Side-chain swaps in a nanobody against a bacterial TatD related DNase

The starting design is a 113-residue nanobody, modelled with all three binding loops (CDR1, CDR2 and CDR3) against a patch of helices and loops on its target, a bacterial TatD related DNase. Every structure and every effect on binding described here is computed, not measured in a laboratory.

Target sequence: MPIVLHAVYEAADIVCDLLEKYKVSRAHFHWFKGSDETMKRMMRNGYYISITPDVLHKEKIRKIVSYYPLEYMMVETDGPWEFQEDVITHPRMIREVLKEISSIKNISIDKVAKTIYENTSQFYLKG

Starting binder sequence: EVQLVESGGGVVQPGGSLRLSCVASRIPFSYYAMAWYRQTPGNQRDWLATILSNGDTLYADSVKGRFTVSRDNAKNTVYLQMNSLRPEDTALYYCKDQDLGYWGQGTLVTVSS

A model of the two together, with the target as the first chain:
């Protein structure tokens, strides 16, 4: 059973304590912000994060994109919608986020989009 | 096309050491997180270690203290130094690019007396 979460900074560490205690391996942190140490912990556990339009102007989010492996990334707008709904309702904003990830990672925008789509599918639709 | 080629596998006695290499080609290597996995027959691939683009390292508990991941960006190479090897470390070892999603072909490590 995948777990979807909204926890940042100290709350993210508390959530990690619980996820590790109960051996939950599939977790997605919406709108994640946190320290490098918290991110390393999340990477060790294979947790996913979302990148929001904040990547376009906030250095902290740009550093997260540079730091976190693309295979564990998703994208979203500032709303509560899933990636596919965001593409339908906010296509220009999602495209700008993908372009910025593409620039930071030095990976083509088509590859970034495909990887993020596959990450979302793997997480939510994995049988 | 991206290629990841592992090397350095072989047969070693318990307690011995091996150093694995993974050479990447046709990618801007310094941008990417690189990882090592291993697989035994009938099992899924187990994550062992990651080295991030900035050099930060992460280890699975099973290998922490015995294995060290490192990178040489000038040579497009990631390494896995394996010390104090045990028979249960016998496996096919893979490197992976965690940003681009590519796997190497694997290099076999056998630890036996």
């Amino acid at each position: 059973m995948p777990i979807v979460l909204h926890a940042v900074y100290e709350a993210a560490d508390i959530v990690c304590d619980l996820l590790e205690k109960y051996k939950v391996s599939r977790a997605h942190f919406h709108w994640f912000k946190g320290s490098d140490e918290t991110m390393k912990r999340m990477m060790r556990n294979g947790y996913y994060i979302s990148i929001t339009p904040d990547v376009l102007h906030k250095e902290k989010i740009r550093k997260i994109v540079s730091y976190y492996p693309l295979e564990y990334m998703m994208v979203e707008t500032d709303g509560p919608w899933e990636f596919q709904e965001d593409v339908i309702t906010h296509p220009r904003m999602i495209r700008e986020v993908l372009k910025e990830i593409s620039s930071i990672k030095n990976i083509s925008i088509d590859k970034v989009a495909k990887t993020i789509y596959e990450n979302t599918s793997q997480f939510y639709l994995k049988g | 096309e991206v290629q990841l080629v592992e090397s350095g596998g072989g047969v070693v006695q318990p307690g011995g050491s091996l150093r694995l290499s993974c050479v990447a080609s046709r990618i801007p290597f310094s941008y990417y997180a690189m990882a090592w996995y291993r697989q035994t027959p009938g099992n899924q691939r187990d994550w062992l270690a990651t080295i991030l683009s900035n050099g930060d390292t992460l280890y699975a508990d099973s290998v922490k203290g015995r294995f060290t991941v490192s990178r040489d960006n000038a040579k497009n190479t990631v390494y896995l130094q394996m010390n104090s090897l045990r028979p249960e470390d016998t496996a096919l070892y893979y490197c992976k690019d965690q940003d681009l999603g590519y796997w190497g072909q694997g290099t076999l490590v056998t630890v036996s007396s």

Numbering runs sequentially along each chain, not by an antibody scheme. In CDR1, Tyr31, Tyr32 and Ala33 rest on target Asn106, Ile107 and Pro69, respectively. In CDR2, Leu52 and Leu58 share target Met43, while Asn54 and Asp56 meet target Tyr67. Framework Trp47 leans on target Arg44. In CDR3, Lys96 and Gln98 engage target Glu71, Asp99 pairs with target Lys105, and Leu100 lies against target Ile107.

Each mutant is made from, and compared with, the baseline, meaning the best design so far. Swaps always name binder residues.

1. Problem: Are p.Pro28Lys, p.Thr57Arg, p.Tyr59Phe and p.Asp99Asn together predicted to help or hurt? Solution: They hurt badly and are dropped. Binder Pro28, Thr57 and Tyr59 only graze the target, whereas Asp99 forms a salt bridge with target Lys105 and hydrogen-bonds to the backbone of target Leu70. Asparagine has a similar shape but no charge, which may explain the loss. The mutant cannot be placed reliably, so its new contacts are unknown.

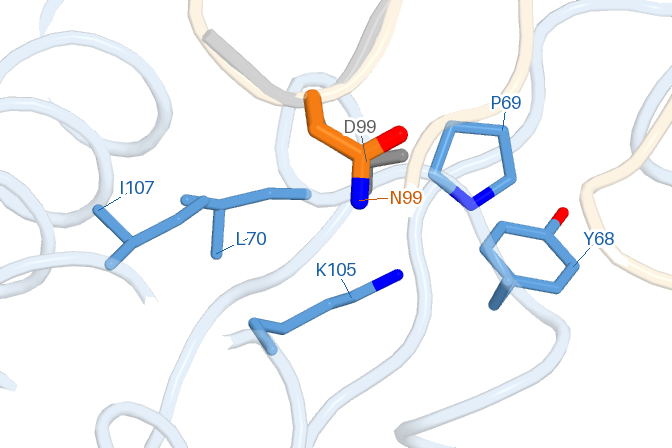
The p.Asp99Asn swap is overlaid on the earlier pose near target Leu70 and Lys105, with the old side chain gray, the new one orange and target residues blue. Only one of the repeated predictions is pictured each time, with dashes for its possible hydrogen bonds; some don't hold up in repeat predictions, and the text doesn't count them.

2. Problem: Up, down or flat: how do p.Pro28Ile, p.Tyr31Ser, p.Thr57Ala and p.Asp99Asn affect predicted binding? Solution: Far down, and the baseline stays. No dependable pose emerges. Serine removes the binder ring that rests on target Asn106, but the lost charge opposite target Lys105, shared with mutant 1, is also a suspect.

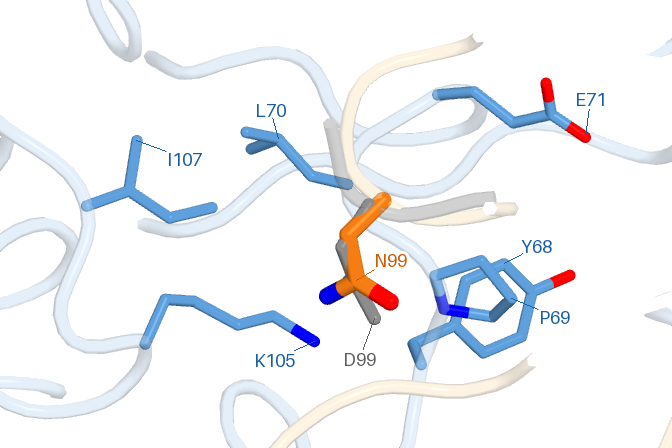
The p.Asp99Asn swap is overlaid on the earlier pose beside target Leu70, Glu71 and Lys105.

3. Problem: Where does the mutant with p.Asn54Asp, p.Lys96Arg and p.Asp99Asn stand in predicted binding? Solution: Far behind the baseline, which is kept. Binder Asn54 originally touches target Tyr67, and Lys96 forms a salt bridge with target Glu71. Arginine keeps that positive charge on a bulkier tip, but with no trustworthy pose, its fit cannot be judged.

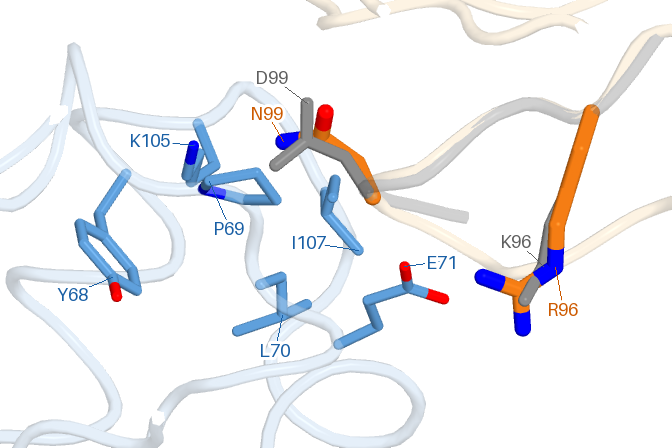
The p.Asp99Asn and p.Lys96Arg swaps are overlaid on the earlier pose near target Glu71 and Lys105.

4. Problem: Classify the combination of p.Ala33Ser, p.Asn54His and p.Asp99Asn as affinity-enhancing, affinity-reducing or neutral. Solution: It is predicted to be strongly affinity-reducing and is discarded. Its placement is uncertain. Serine adds polarity beside target Pro69 and histidine adds bulk beside target Tyr67, yet p.Asp99Asn is the common thread so far, suggesting that the acid matters.

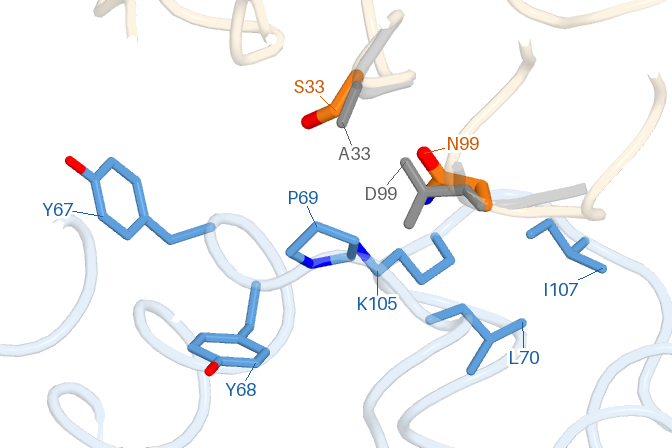
The p.Asp99Asn and p.Ala33Ser swaps are overlaid on the earlier pose near target Pro69 and Lys105.

5. Problem: Are p.Tyr31Ser, p.Ser53His, p.Gln98Lys and p.Leu100Glu jointly neutral for predicted binding? Solution: No, they are highly detrimental, and the baseline holds. Binder Gln98 lies against target Pro69 and hydrogen-bonds to target Glu71 through both backbone and side chain. Lysine may fail to copy that geometry despite its complementary charge, and glutamate probably suits nonpolar target Ile107 poorly. No reliable pose confirms either idea.

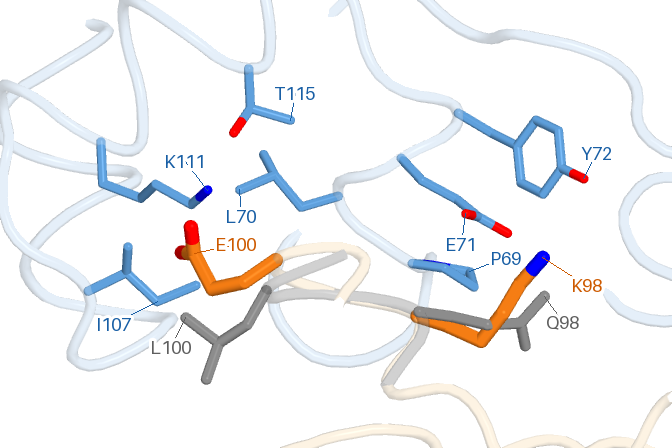
The p.Gln98Lys and p.Leu100Glu swaps are overlaid on the earlier pose near target Glu71 and Ile107.

6. Problem: In which direction do p.Tyr59Phe, p.Asp99Ser and p.Leu100Ile push predicted binding? Solution: Steeply downward, so none is kept. The pose is unresolved. Isoleucine preserves the nonpolar character facing target Ile107, while serine cannot form a salt bridge with target Lys105 and seems the likelier cause.

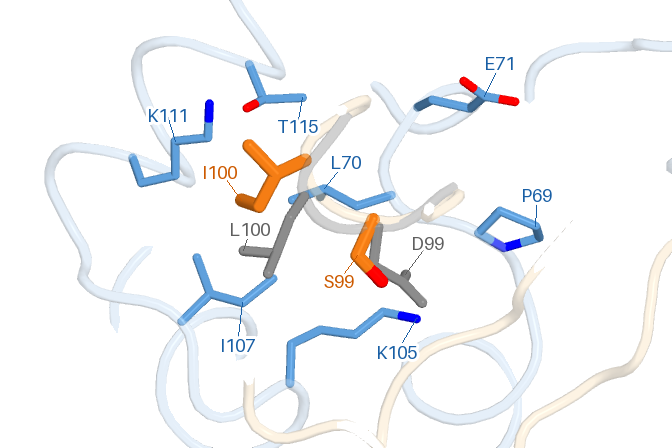
The p.Asp99Ser and p.Leu100Ile swaps are overlaid on the earlier pose near target Lys105 and Ile107.

7. Problem: Do p.Tyr32Thr, p.Gln98Ile and p.Leu100Trp help or hurt modelled binding? Solution: They hurt greatly and are set aside. Binder Tyr32 hydrogen-bonds to the target backbone at Lys105 and Asn106, probably beyond threonine's reach. Isoleucine offers target Glu71 no side-chain hydrogen bond, and tryptophan may crowd target Ile107. The mutant has no convincing placement.

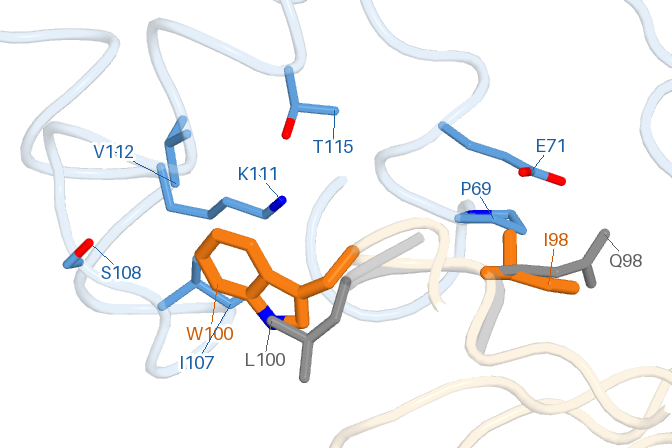
The p.Gln98Ile and p.Leu100Trp swaps are overlaid on the earlier pose near target Glu71, Ile107 and Lys111.

8. Problem: Is predicted binding up, down or flat with p.Pro28Tyr, p.Tyr32Gln, p.Thr57Trp and p.Gln98Arg? Solution: Sharply down, leaving the baseline unchanged. Two marginal binder positions gain large rings, the ring against target Ile107 disappears, and no clear pose results. As with lysine earlier, a positive charge at binder position 98 may be no substitute for glutamine's fit against target Glu71.

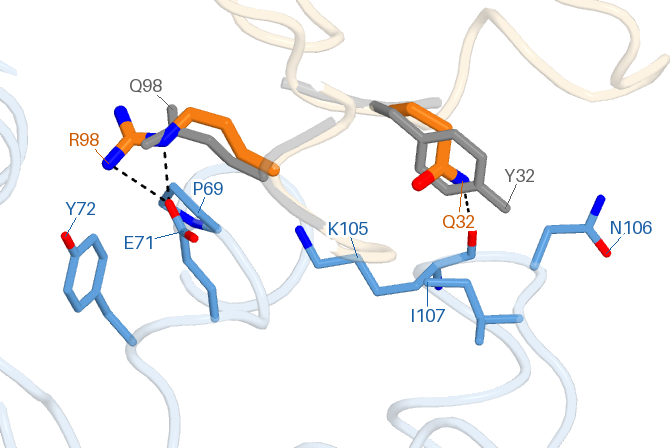
The p.Gln98Arg and p.Tyr32Gln swaps are shown with target Glu71, Lys105, Asn106 and Ile107.

9. Problem: Where do p.Asp56Leu, p.Lys96Asn, p.Gln98Tyr and p.Leu100Glu leave predicted binding relative to the baseline? Solution: Far behind, so they are dropped. Leucine removes a negative charge near target Asp36, but also gives up a hydrogen bond to target Tyr67. Both binder partners of target Glu71 change too, plausibly outweighing any relief from repulsion. The new contacts remain undetermined.

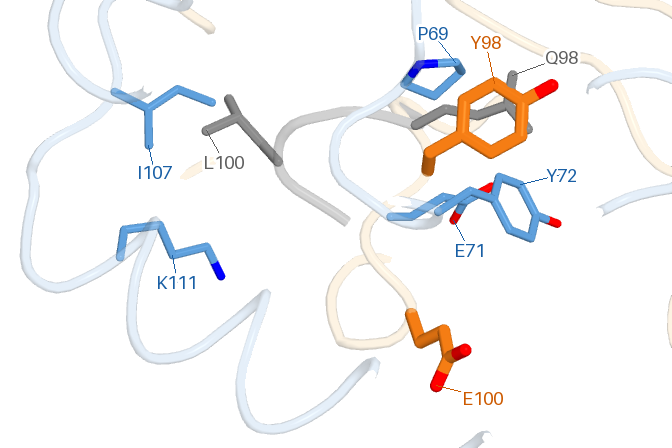
The p.Gln98Tyr and p.Leu100Glu swaps are overlaid on the earlier pose near target Pro69, Glu71 and Ile107.

10. Problem: Is the mutant with p.Leu52Ile, p.Lys96Arg, p.Gln98Phe and p.Asp99Asn affinity-enhancing, affinity-reducing or neutral? Solution: It is computed to be severely affinity-reducing, and the baseline stays. Isoleucine reshapes the side chain facing target Met43 and Tyr67, while the other swaps alter CDR3's polar links to target Glu71 and Lys105. Without a credible pose, the contacts cannot single out a cause.

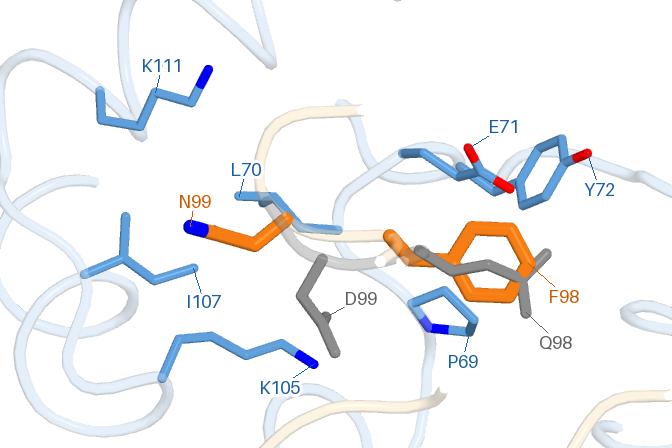
The p.Asp99Asn and p.Gln98Phe swaps are overlaid on the earlier pose near target Glu71 and Lys105.

11. Problem: Is combining p.Tyr32Phe, p.Leu52Arg and p.Leu58Arg neutral for predicted binding? Solution: No, it is very detrimental and is rejected. Binder Leu52 and Leu58 cover target Met43, with Leu58 also lying along target Lys40 and Arg44. Arginines here probably meet repulsion, and phenylalanine lacks the hydroxyl for bonding to the target backbone. The pose is uncertain even with CDR3 untouched.

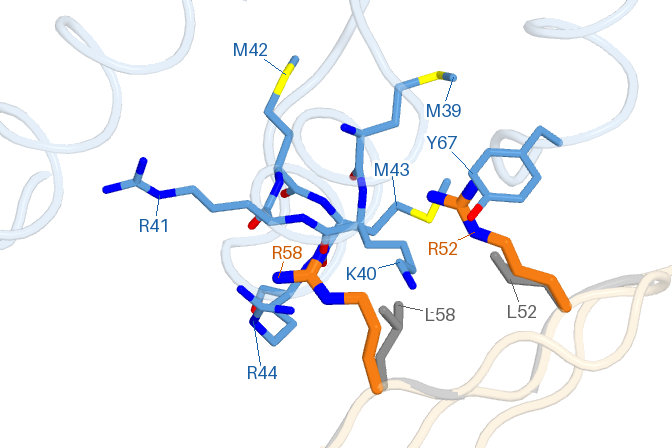
The p.Leu52Arg and p.Leu58Arg swaps are overlaid on the earlier pose near target Lys40, Met43 and Arg44.

12. Problem: Which way do p.Tyr31Pro, p.Ser53His and p.Leu58Ile push predicted binding? Solution: Upward, and this mutant becomes the baseline. Binder Ser53 only brushes target Ser66, whereas the larger His53 rests against target Tyr67. Binder Ile58 keeps leucine's contacts with target Lys40, Met43 and Arg44. Binder Pro31 makes no lasting contact, so the old ring on target Asn106 appears dispensable. Framework Tyr37 also gains a hydrogen bond to target Glu71. The added contacts may explain the gain, but no swap can take sole credit.

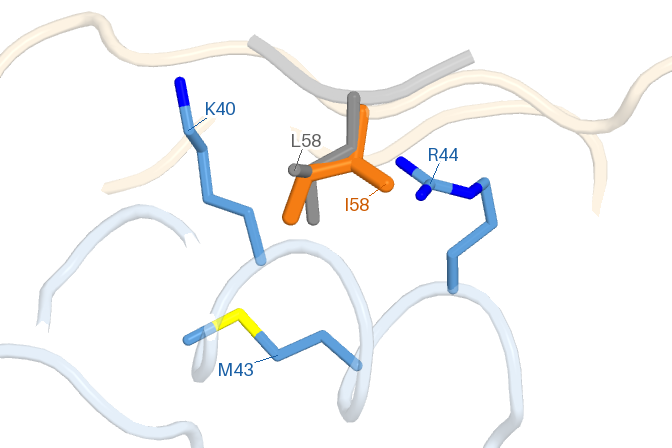
The p.Leu58Ile swap is shown with target Lys40, Met43 and Arg44.

13. Problem: Are p.Tyr32His, p.Ile58Val, p.Leu100Val and p.Tyr102Asn expected to help or hurt binding? Solution: They help, and all four join the baseline. Binder His32 stays against target Ile107 and hydrogen-bonds to the target backbone at Lys105, where the preceding baseline's tyrosine uses Asn106. Binder Val58 keeps target Lys40 and Arg44 but loses Met43. Binder Val100 retains the contact with target Ile107 and its own backbone's hydrogen bond to target Lys111, while Asn102 gives up a faint touch on that lysine. Binder His53 now also lies against target Ser66 and hydrogen-bonds to its backbone. Smaller side chains may let the loops settle better, though their separate effects are unknown.

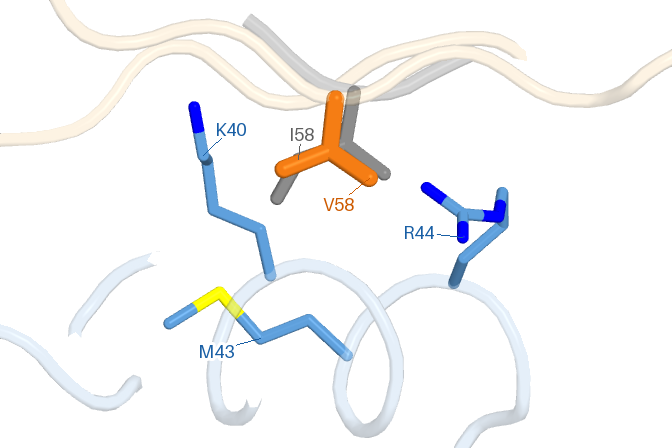
The p.Ile58Val swap is shown with target Lys40, Met43 and Arg44.

14. Problem: Up, down or flat: what do p.Leu52Phe, p.Asn54Ser and p.Lys96Leu do to predicted binding? Solution: Far down, so mutant 13 remains the baseline. Binder Phe52 keeps target Met43 and Tyr67 and adds Lys40, while position 54 still just skims target Tyr67. Binder Trp47 and Thr50 newly reach target Met43, and Asp56 reaches target Lys40. However, binder Leu96 loses the salt bridge to target Glu71, and Gln98 no longer nestles against that glutamate. The extra packing apparently cannot offset these losses.

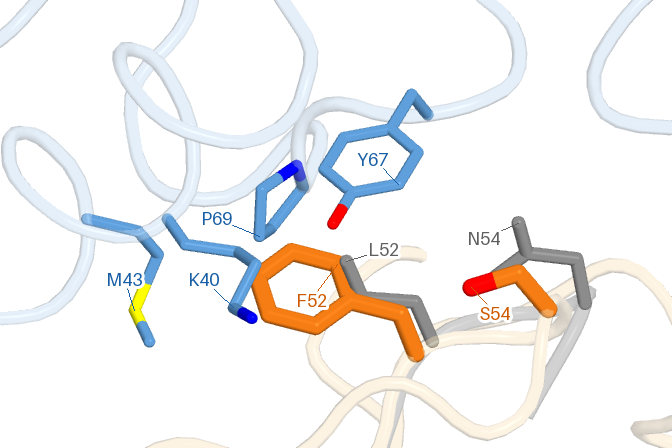
The p.Leu52Phe and p.Asn54Ser swaps are shown with target Lys40, Met43 and Tyr67.

15. Problem: Where does the mutant with p.Leu52Ile, p.Asp56Ser, p.Lys96Asn and p.Gln98Phe stand in modelled binding? Solution: Far behind the baseline, which is retained. It cannot be positioned with confidence. Serine may fall short of target Tyr67, and the CDR3 swaps remove both the charge and the glutamine amide that serve target Glu71, a likely cost.

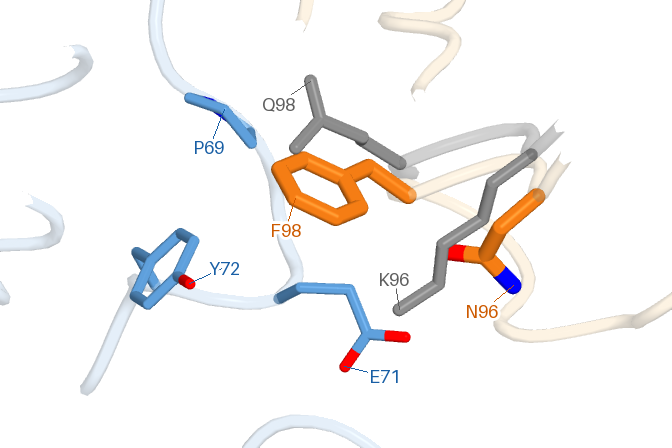
The p.Gln98Phe and p.Lys96Asn swaps are shown with target Pro69, Glu71 and Tyr72.

16. Problem: Classify the joint effect of p.Gln98Phe, p.Asp99Tyr and p.Val100Ile on predicted affinity as enhancing, reducing or neutral. Solution: Strongly reducing, and none is carried forward. Aromatic rings replace the amide facing target Glu71 and the acid facing target Lys105. No firm pose emerges, but bulk seems a poor replacement for these polar pairings.

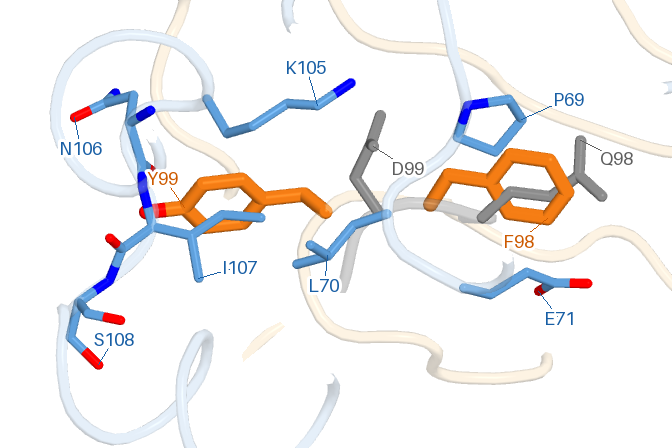
The p.Asp99Tyr and p.Gln98Phe swaps are overlaid on the earlier pose near target Glu71 and Lys105.

17. Problem: Are p.His53Ser, p.Val58Leu, p.Asp99Asn and p.Val100Leu together neutral for predicted binding? Solution: No, they are very detrimental and are dropped. Serine removes the ring against target Ser66 and Tyr67. Still, three of these swaps restore residues of the starting design, which has a defined pose while this mutant does not. That points again, without proof, to the lost charge opposite target Lys105.

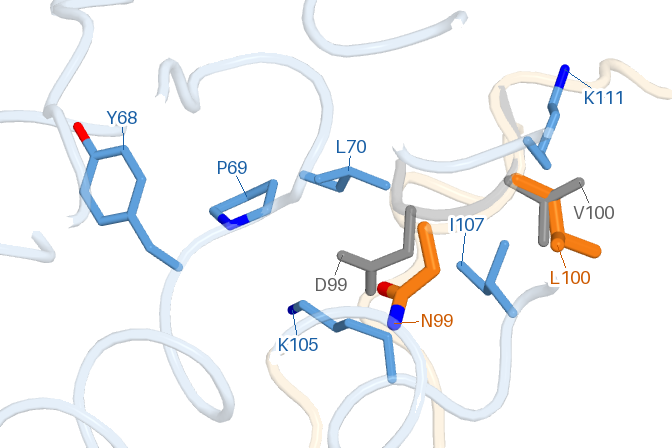
The p.Asp99Asn and p.Val100Leu swaps are overlaid on the earlier pose near target Lys105 and Ile107.

18. Problem: In which direction do p.Val58Ile, p.Asp99Ser and p.Val100Ser move computed binding? Solution: Sharply downward, and the baseline stands. The placement is unreliable. Binder Ile58 is tolerated in mutant 12, so suspicion falls on the serines, which remove the charge paired with target Lys105 and the nonpolar surface against target Ile107.

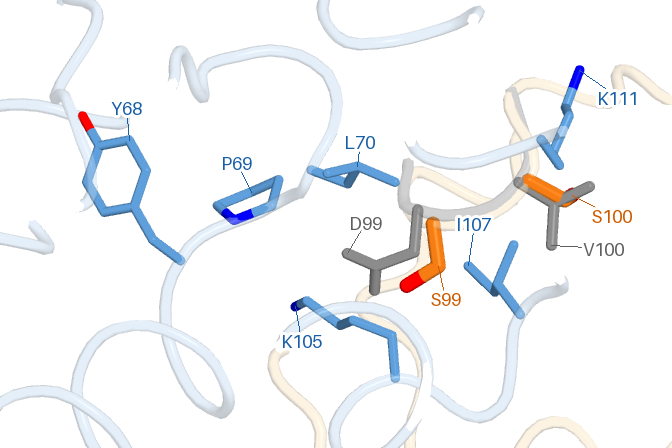
The p.Asp99Ser and p.Val100Ser swaps are overlaid on the earlier pose near target Lys105, Ile107 and Lys111.

The best design overall is mutant 13, which has a confidently modelled interface and is predicted to bind far better than the start. Relative to the start, it carries p.Tyr31Pro, p.Tyr32His, p.Ser53His, p.Leu58Val, p.Leu100Val and p.Tyr102Asn.

Final binder sequence: EVQLVESGGGVVQPGGSLRLSCVASRIPFSPHAMAWYRQTPGNQRDWLATILHNGDTVYADSVKGRFTVSRDNAKNTVYLQMNSLRPEDTALYYCKDQDVGNWGQGTLVTVSS

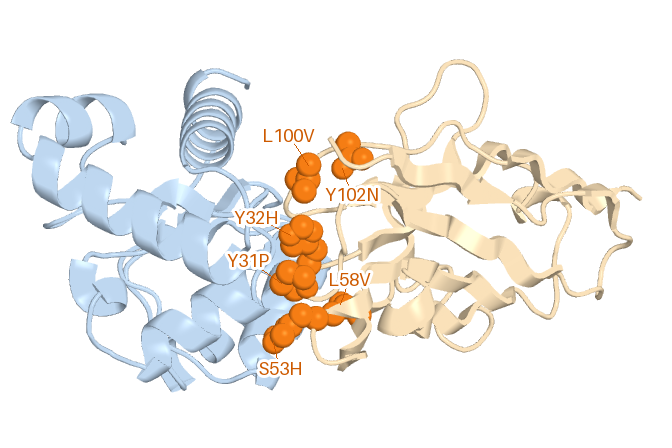
The final complex is shown with the target pale blue, the binder pale orange and the side chains that differ from the start as orange spheres.

Because every mutant combines swaps, the target's preferences at single positions are inferences. Above all, the predictions favor a polar CDR3 core: Lys96 and Gln98, supported by framework Tyr37, for target Glu71, and negatively charged Asp99 for target Lys105 and the Leu70 backbone. Every mutant altering binder position 96, 98 or 99 fares far worse, even when that swap is conservative.

Around this core, the predictions favor modest nonpolar binder side chains: Ala33 on target Pro69, Leu52 on target Met43 and Tyr67, Val58 along target Lys40 and Arg44, and Val100 on target Ile107. Histidines suit binder positions 32 and 53, where each combines packing with a hydrogen bond to the target backbone. Binder Trp47 on target Arg44 and Asp56 on target Tyr67 complete the interface. The predictions argue against neutralizing binder Asp99 or Lys96, replacing binder Gln98 with charged or hydrophobic residues, placing arginines near target Lys40 and Arg44, and making binder position 100 polar.